A glutamine on one helix of the DUF721 domain-containing protein from Inhella is the most distinctive residue of the site considered here. The starting nanobody makes hydrogen bonds to it through its backbone and surrounds it with nonpolar side chains. Nearby, the target offers leucines, a phenylalanine and alanines, bordered by lysine and arginine. Nothing described here rests on a binding measurement: every structure and every effect is a prediction.

Target sequence: MSGPRYLHRPLRPTVPAAVPVSQALQAHAGLVHLTQMAQAAQARLTTVKKGLPVSMHGSLVAGAVDEEGWTLLVTSAAAAAKLRQFQPQLQALLQARFGPGLLRIKRTV

Starting nanobody (VHH) sequence: QVQLVESGGGLVQAGGSLRLSCAASGFTSPILFMYWYRQAPGKEREWVAAISLFQGDTEYADSVKGRFTISRDNAKNTVYLQMNSLKPEDTAVYYCYVKLSRKYWGQGTQVTVSA

Predicted structure:
């Protein structure tokens, strides 16, 4: 997937100097990290949906994945209340698949 | 009283198959998932597979994908683990598991795979 991605569009037709390889690698590594985090968040959302009725799926949005665990964002108060009722069971599935972590359920405002 | 009772373990040669069963009874709260875990001698208990009781969707540990199949028979309130292409490293005590507010484990059933 991945050759380095650097470049491209200098401000003016004349580019004063090439970006050093270390800077290009750091920028590429940052983009890879963000993509991996987004993919990890989506994988957790997809896993949670497997235990829930399809009617609830539209209220769910992938939230942050961090050192402590995973956030599931919920767009309605009713869905959030129901999900909190099942939080231990949803957390256990995520922990079985992805390792230790806390499932946080937060409502979007 | 809440119970999970495993059966179907035994001794089998490498490449063989076994089918484990877990009968669940006494649960009064809704259960979203049932699980198989296993514990080899001297190792920590590890997750093997899970099944969603509402939708039938399944999840597997990478080490067993393509060889093991978890399934459910709702009429019998029973979950199964079909284990094919068994390897000596699959030797373990296999446990049925449910997590609600508490953790519920069965007694375990021994699976031994000889070379």
């Amino acid at each position: 997937m991945s050759g380095p991605r650097y470049l491209h569009r200098p401000l003016r037709p004349t580019v004063p100097a090439a970006v050093p390889v270390s800077q290009a690698l750091q920028a590429h590594a940052g983009l890879v990290h963000l993509t991996q985090m987004a993919q990890a968040a989506q994988a957790r959302l997809t896993t949670v949906k497997k235990g829930l009725p399809v009617s609830m799926h539209g209220s769910l949005v992938a939230g942050a994945v961090d050192e402590e665990g995973w956030t599931l964002l919920v767009t309605s108060a009713a869905a959030a209340a129901k999900l909190r009722q099942f939080q231990p069971q949803l957390q256990a599935l995520l922990q079985a698949r992805f390792g230790p972590g806390l499932l946080r359920i937060k409502r979007t405002v | 009283q809440v119970q999970l009772v495993e059966s179907g373990g035994g001794l089998v040669q490498a490449g063989g198959s076994l089918r484990l069963s877990c009968a669940a009874s006494g649960f009064t709260s809704p259960i979203l998932f049932m699980y198989w875990y296993r514990q080899a001698p001297g190792k920590e208990r590890e997750w093997v597979a899970a099944i969603s009781l509402f939708q039938g969707d399944t999840e597997y540990a990478d080490s067993v994908k393509g060889r093991f199949t978890i399934s459910r028979d709702n009429a019998k309130n029973t979950v199964y683990l079909q284990m094919n292409s068994l390897k000596p490293e699959d030797t373990a005590v296999y446990y049925c598991y449910v997590k609600l507010s508490r953790k519920y484990w069965g007694q375990g059933t021994q699976v031994t795979v000889s070379a």

Residues are numbered sequentially along each chain, not by an antibody convention. The glutamine is the target's Gln89, and it bonds to the backbone of the binder's Pro30 and Leu32 in CDR1. The binder's Phe33 lies against the target's Gly51, Gln89, Leu90 and Leu93, while Tyr35 and the framework's Trp47 continue along the helix to Ala96 and Arg97. CDR2 gathers around the target's Lys50, and CDR3 reaches Gln89 and Ala92. Each trial is compared with the parent sequence, meaning the best design at that point, and every substitution is made in the binder.

The first trial is I31L, in CDR1, and predicted binding is essentially unchanged. Isoleucine only grazes the target's Gln89, and leucine does the same. The two side chains are equal in size and differ in where they branch, which appears to matter little at the rim of the interface. The parent sequence keeps Ile31.

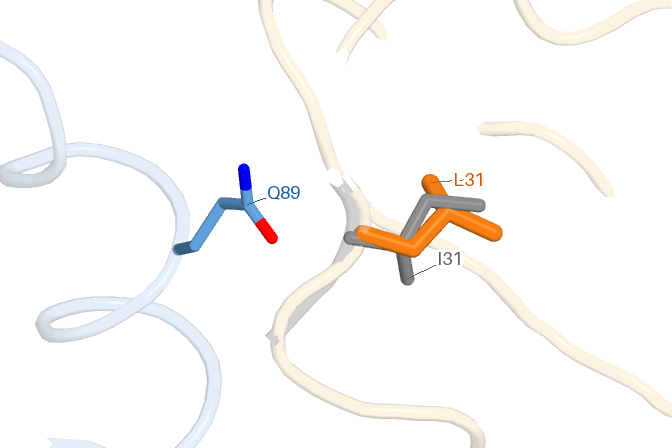
I31L beside the target's Gln89, with the old side chain in gray, the new one in orange and target residues in blue. Only one of the repeated predictions is pictured each time, with dashes for its possible hydrogen bonds; only those that persist from model to model count as bonds in the text.

With I31V, the predicted effect is positive. Valine is one carbon smaller than isoleucine and has the same marginal contact with the target's Gln89, so the contacts do not explain the gain. A compact side chain may simply sit more easily between the two CDR1 residues that bond to the glutamine. Val31 enters the parent sequence.

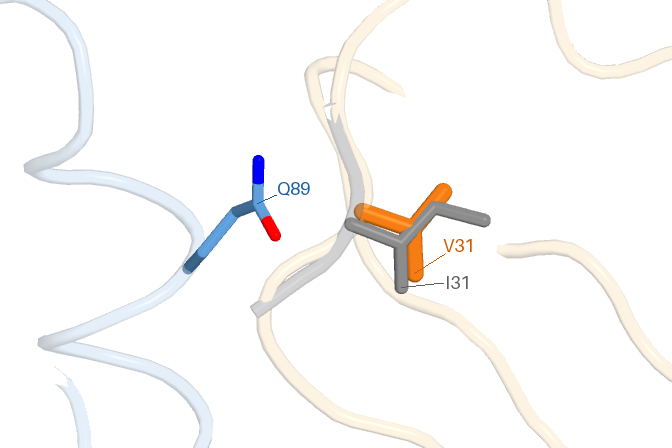
I31V and the target's Gln89.

L32M, one position along, makes predicted binding much weaker. In the parent sequence, Leu32 rests against the target's Phe86 and Gln89 and bonds to the latter through its backbone. The methionine variant cannot be placed reliably on the target, so its contacts are unknown. Methionine is also nonpolar, but it is longer, unbranched and more flexible, which suggests that this spot depends on shape as well as hydrophobicity. Leu32 stays.

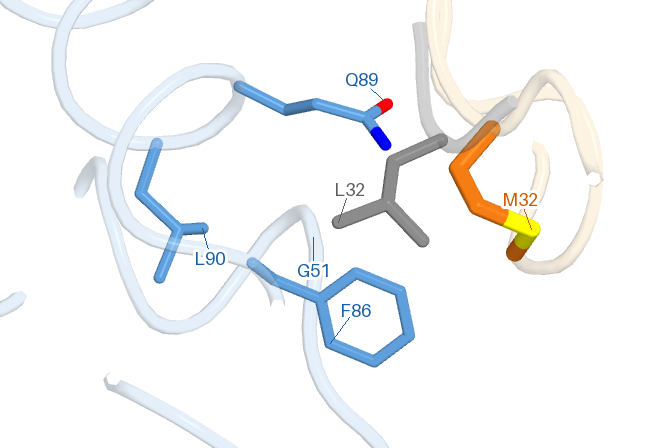
L32M, overlaid on the parent's pose, with the target's Gly51, Phe86, Gln89 and Leu90.

In CDR2, D57Y has a strongly negative predicted effect. Asp57 lies against the target's Lys50, and with tyrosine in its place no dependable complex emerges. The substitution removes a negative charge from beside a lysine and adds a large ring, and either change could be responsible. It is set aside.

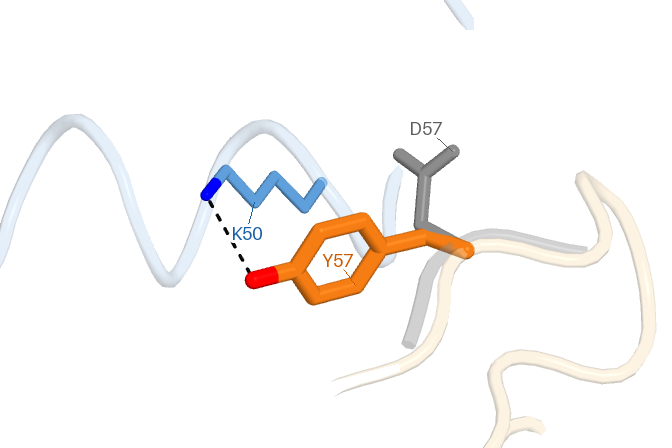
D57Y and the target's Lys50.

The next trial combines L32F/D57S, and predicted binding is far weaker. The parent's Leu32 meets the target's Phe86 and Gln89 and its Asp57 meets Lys50, whereas the position of the variant is uncertain. Phenylalanine may be too bulky for the leucine's place, and serine gives up the charge near the lysine. Because neither is tried alone, the loss cannot be assigned to one of them, and neither is kept.

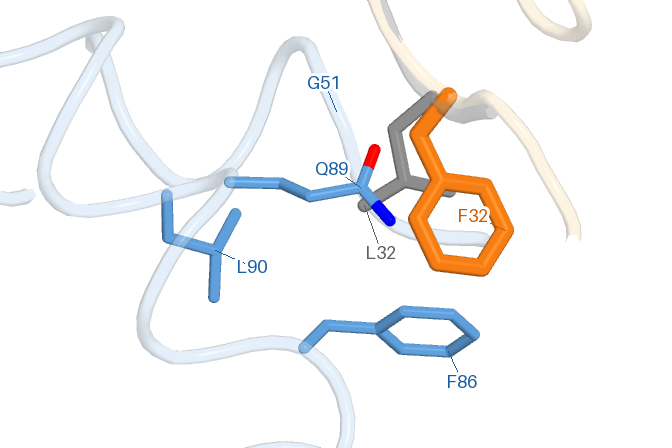
L32F, overlaid on the parent's pose, with the target's Gly51, Phe86, Gln89 and Leu90.

For F33L, in CDR1, the predicted effect is large and negative. The ring of Phe33 spans the target's Gly51, Gln89, Leu90 and Leu93, and the leucine variant finds no convincing arrangement on the target. Glycine has no side chain and so leaves room for a flat ring to lie close to the backbone. Leucine is probably too small, and the wrong shape, to cover both that surface and the neighboring helix. Phe33 remains.

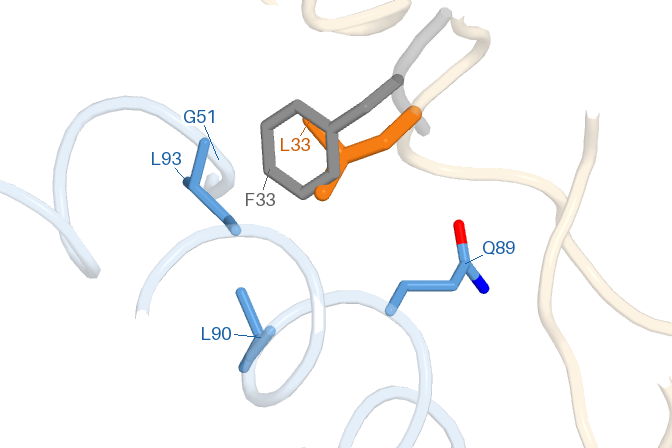
F33L among the target's Gly51, Gln89, Leu90 and Leu93.

E59V changes CDR2, and predicted binding becomes much stronger. Glu59 lies against the target's Lys50 and Arg97 and forms salt bridges with them. Valine gives up the salt bridges yet still touches both residues. Lysine and arginine carry their charges at the ends of hydrocarbon stems, and a small nonpolar group can nestle against those stems. A plausible reading is that the ion pairs do not repay the cost of taking a carboxylate partly out of water, a cost that valine avoids. Val59 is carried forward.

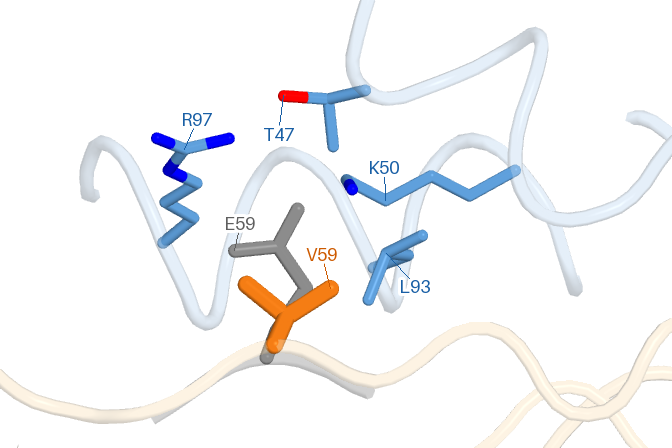
E59V with the target's Thr47, Lys50, Leu93 and Arg97.

On this new parent sequence, D57W leaves predicted binding much weaker. Tryptophan preserves the contact that aspartate makes with the target's Lys50 and also reaches Leu93, so the added contact brings no net benefit. Like tyrosine, it replaces a small acid with a large neutral ring. Crowding or the lost charge may account for both results, although the contacts alone do not show which. Asp57 is retained.

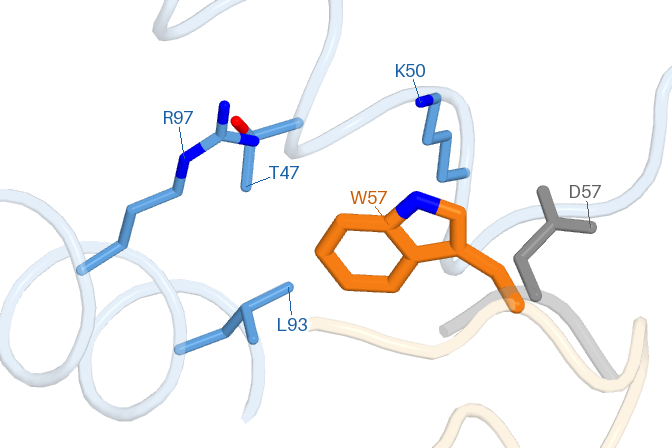
D57W with the target's Thr47, Lys50, Leu93 and Arg97.

D57E has no appreciable predicted effect. Glutamate lies against the target's Lys50 just as aspartate does, while elsewhere the binder's Phe54 loses its contact with the target's Pro53. An extra methylene is thus tolerated where aromatic rings are not, consistent with a preference for a modestly sized acid beside the lysine. The parent sequence is unchanged.

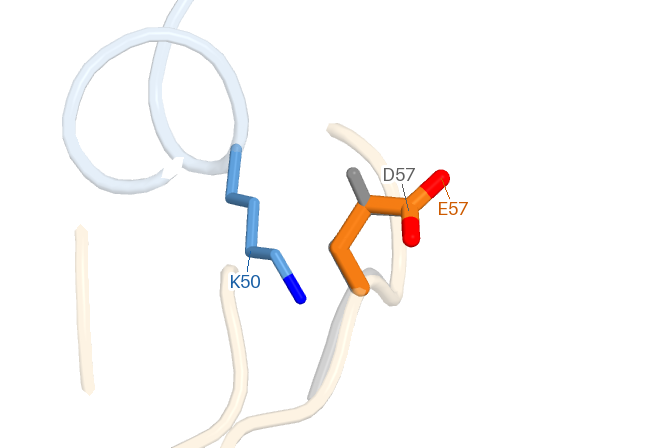
D57E and the target's Lys50.

Back in CDR1, V31Y gives a sharply negative predicted effect. Val31 merely brushes the target's Gln89, yet the tyrosine variant has no well-defined placement. With valine favored, isoleucine and leucine about equal, and tyrosine strongly disfavored, the pattern at this position follows size. A residue that hardly contacts the target may still disturb its loop when enlarged. Val31 stays.

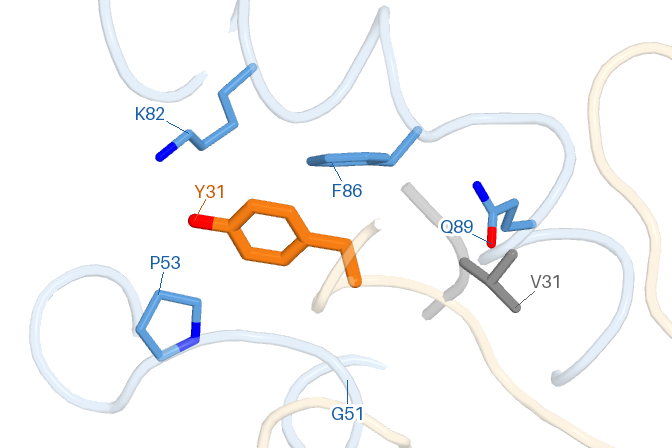
V31Y, overlaid on the parent's pose, with the target's Gly51, Pro53, Lys82, Phe86 and Gln89.

Two CDR2 substitutions come together in S52G/Q55T, and predicted binding is stronger. In the parent sequence, Ser52 forms a hydrogen bond to the backbone of the target's Lys50, and Gln55 bonds to the backbone of Lys50 and Leu52. Gly52 loses its bond and keeps only a faint contact with Lys50. Thr55 retains the bond to Lys50, gives up the one to Leu52, and fits against Lys50 and Gly51.

The changes spread beyond these positions. The binder's Leu32 now touches the target's Leu90, Phe33 touches Lys50 and Val59 touches Leu93, while Phe54 parts from Pro53. Shorter side chains in CDR2 may let the nanobody settle closer, exchanging polar bonds for nonpolar contact. The gain belongs to the pair, since neither is tried alone, and both join the parent sequence.

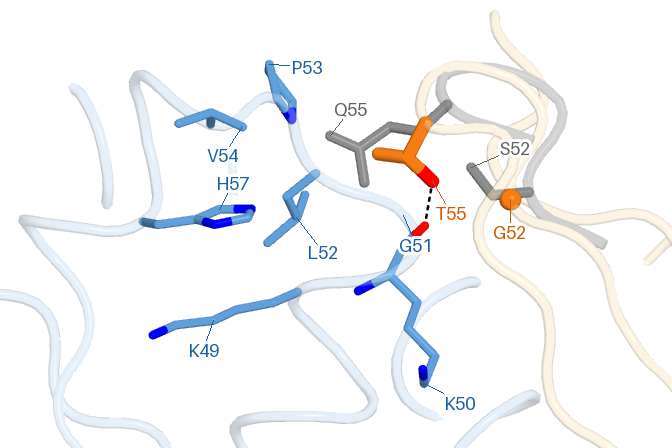
S52G/Q55T with the target's Lys49, Lys50, Gly51, Leu52, Pro53, Val54 and His57.

L32P weakens predicted binding severely. Leu32 by now contacts the target's Phe86, Gln89 and Leu90 and still bonds to Gln89 through its backbone, but the proline variant yields no trustworthy complex. Proline has a shorter reach, lacks a backbone NH and restricts the shape of the loop, so it could upset both the nonpolar fit and the hydrogen bond. As with methionine, leucine's particular shape seems hard to replace, and it is kept.

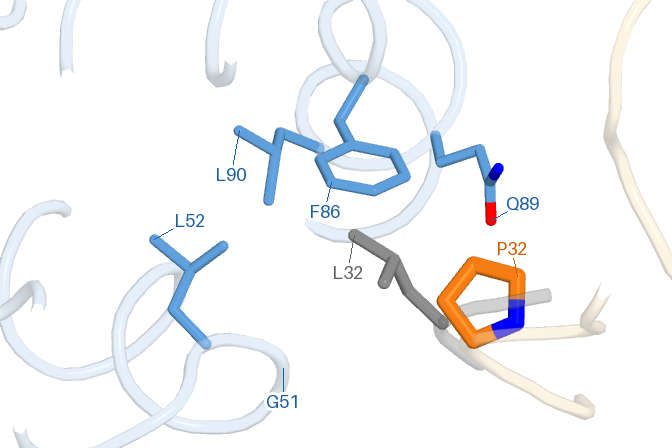
L32P, overlaid on the parent's pose, with the target's Gly51, Leu52, Phe86, Gln89 and Leu90.

The predicted effect of G52L, in CDR2, is strongly negative. The binder's Gly52 sits just within reach of the target's Lys50, and with leucine there the binding arrangement becomes uncertain. Serine and glycine are both accommodated at this position, so the likely difficulty is a lack of room for a branched side chain. Gly52 remains.

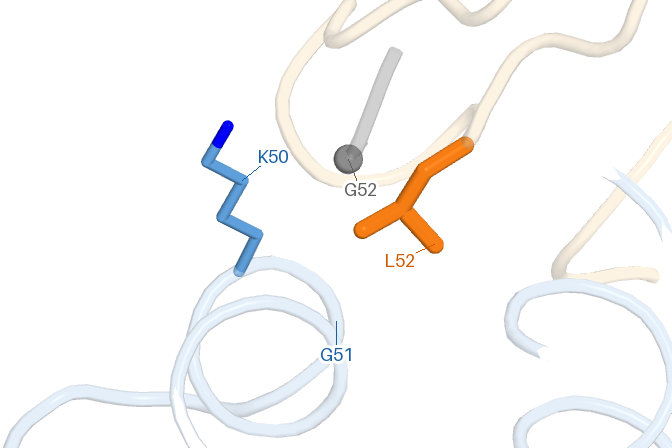
G52L beside the target's Lys50 and Gly51.

With F33Y, predicted binding is weaker. Tyrosine preserves the ring's contacts with the target's Gly51, Gln89, Leu90 and Leu93 but loses the one with Lys50. The binder's Leu32 also separates from the target's Leu90, and Val59 from Leu93. These are the very contacts gained with S52G/Q55T, which suggests that the added hydroxyl props the surfaces apart in a largely nonpolar setting. The parent sequence keeps phenylalanine.

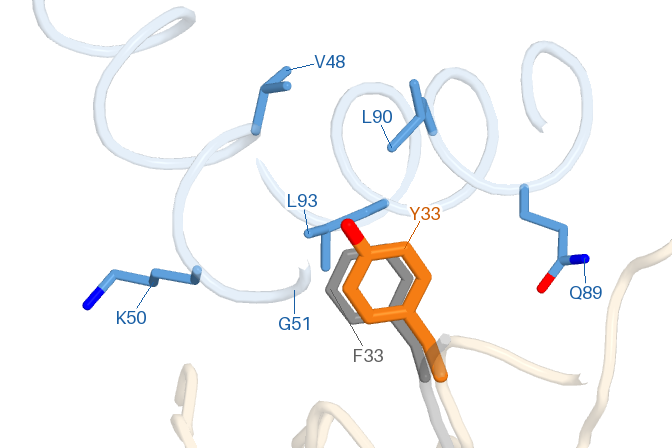
F33Y among the target's Val48, Lys50, Gly51, Gln89, Leu90 and Leu93.

In CDR3, L100E produces a large negative predicted effect. Leu100 lies against the target's Gln89, and the glutamate variant cannot be positioned with any assurance. Although glutamine is polar, its methylenes and the flat face of its amide can accept a nonpolar neighbor. Glutamate probably removes that cover and introduces a charge that the neutral glutamine cannot balance. Leu100 stays.

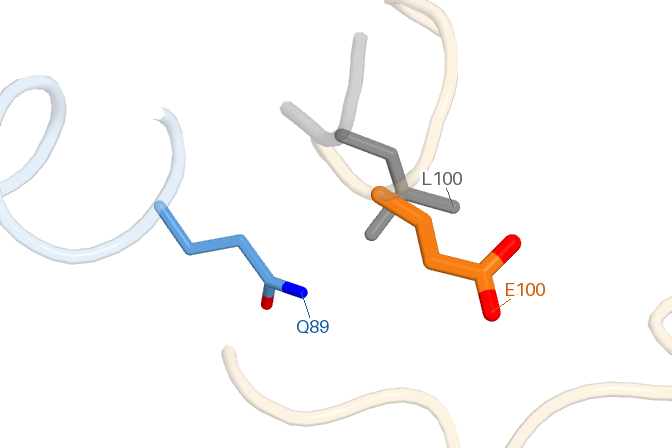
L100E, overlaid on the parent's pose, with the target's Gln89.

F33Q makes predicted binding far weaker. Phe33 touches the target's Lys50, Gly51, Gln89, Leu90 and Leu93, whereas the glutamine variant has no reliable placement. A flexible amide offers neither the breadth nor the hydrophobicity of the ring. Taken with leucine and tyrosine, this points to a need for a side chain that is both aromatic and nonpolar, and Phe33 is retained.

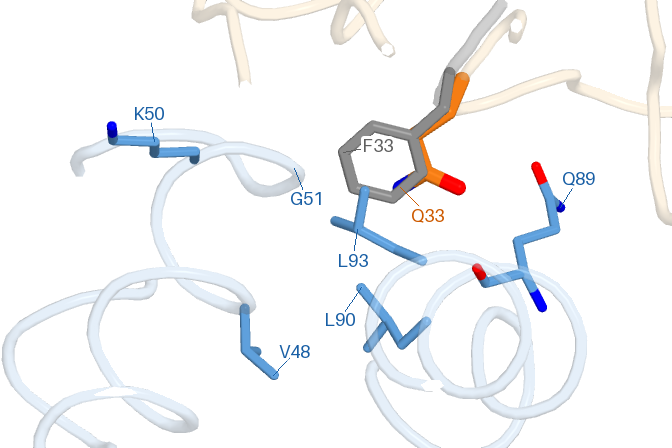
F33Q among the target's Val48, Lys50, Gly51, Gln89, Leu90 and Leu93.

The best design overall carries I31V/S52G/Q55T/E59V. Its predicted binding is much stronger than that of the starting nanobody, and its interface is modelled with confidence.

Final sequence: QVQLVESGGGLVQAGGSLRLSCAASGFTSPVLFMYWYRQAPGKEREWVAAIGLFTGDTVYADSVKGRFTISRDNAKNTVYLQMNSLKPEDTAVYYCYVKLSRKYWGQGTQVTVSA

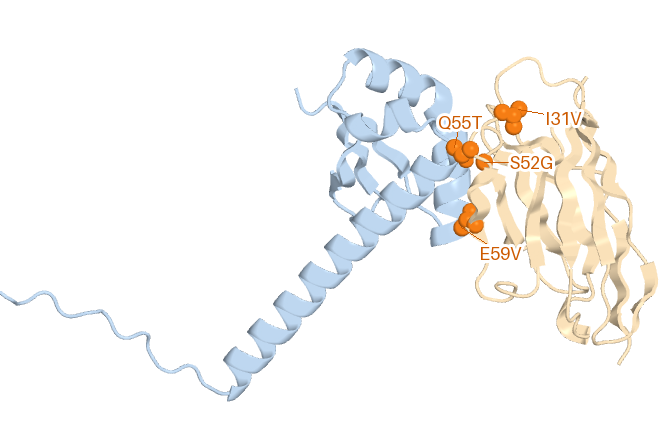
The whole final complex, with the target in pale blue, the binder in pale orange and the side chains that differ from the start as orange spheres.

For this target, the predictions favor a closely fitting nonpolar center. The binder's Leu32 and Phe33 carry it, covering the target's Gly51, Phe86, Gln89, Leu90 and Leu93, while the backbone of Pro30 and Leu32 bonds to Gln89. Position 32 does best with leucine, position 33 with phenylalanine, and position 100 with leucine rather than an acid. The binder's Tyr35, Trp47 and Lys99 extend the interface along the helix but are never varied. Also untested is the framework's Lys65, which ends up near the like charge of the target's Arg97.

Around that center, the predictions favor small side chains: valine at 31, glycine at 52 paired with threonine at 55, and valine at 59. The target's Lys50 suits an acid at binder position 57, but at 59 a nonpolar contact with Lys50 and Arg97 is preferred to salt bridges. The changes to avoid are bulk at 31, 52 and 57, methionine or proline at 32, a smaller or more polar side chain at 33, and a negative charge at 100.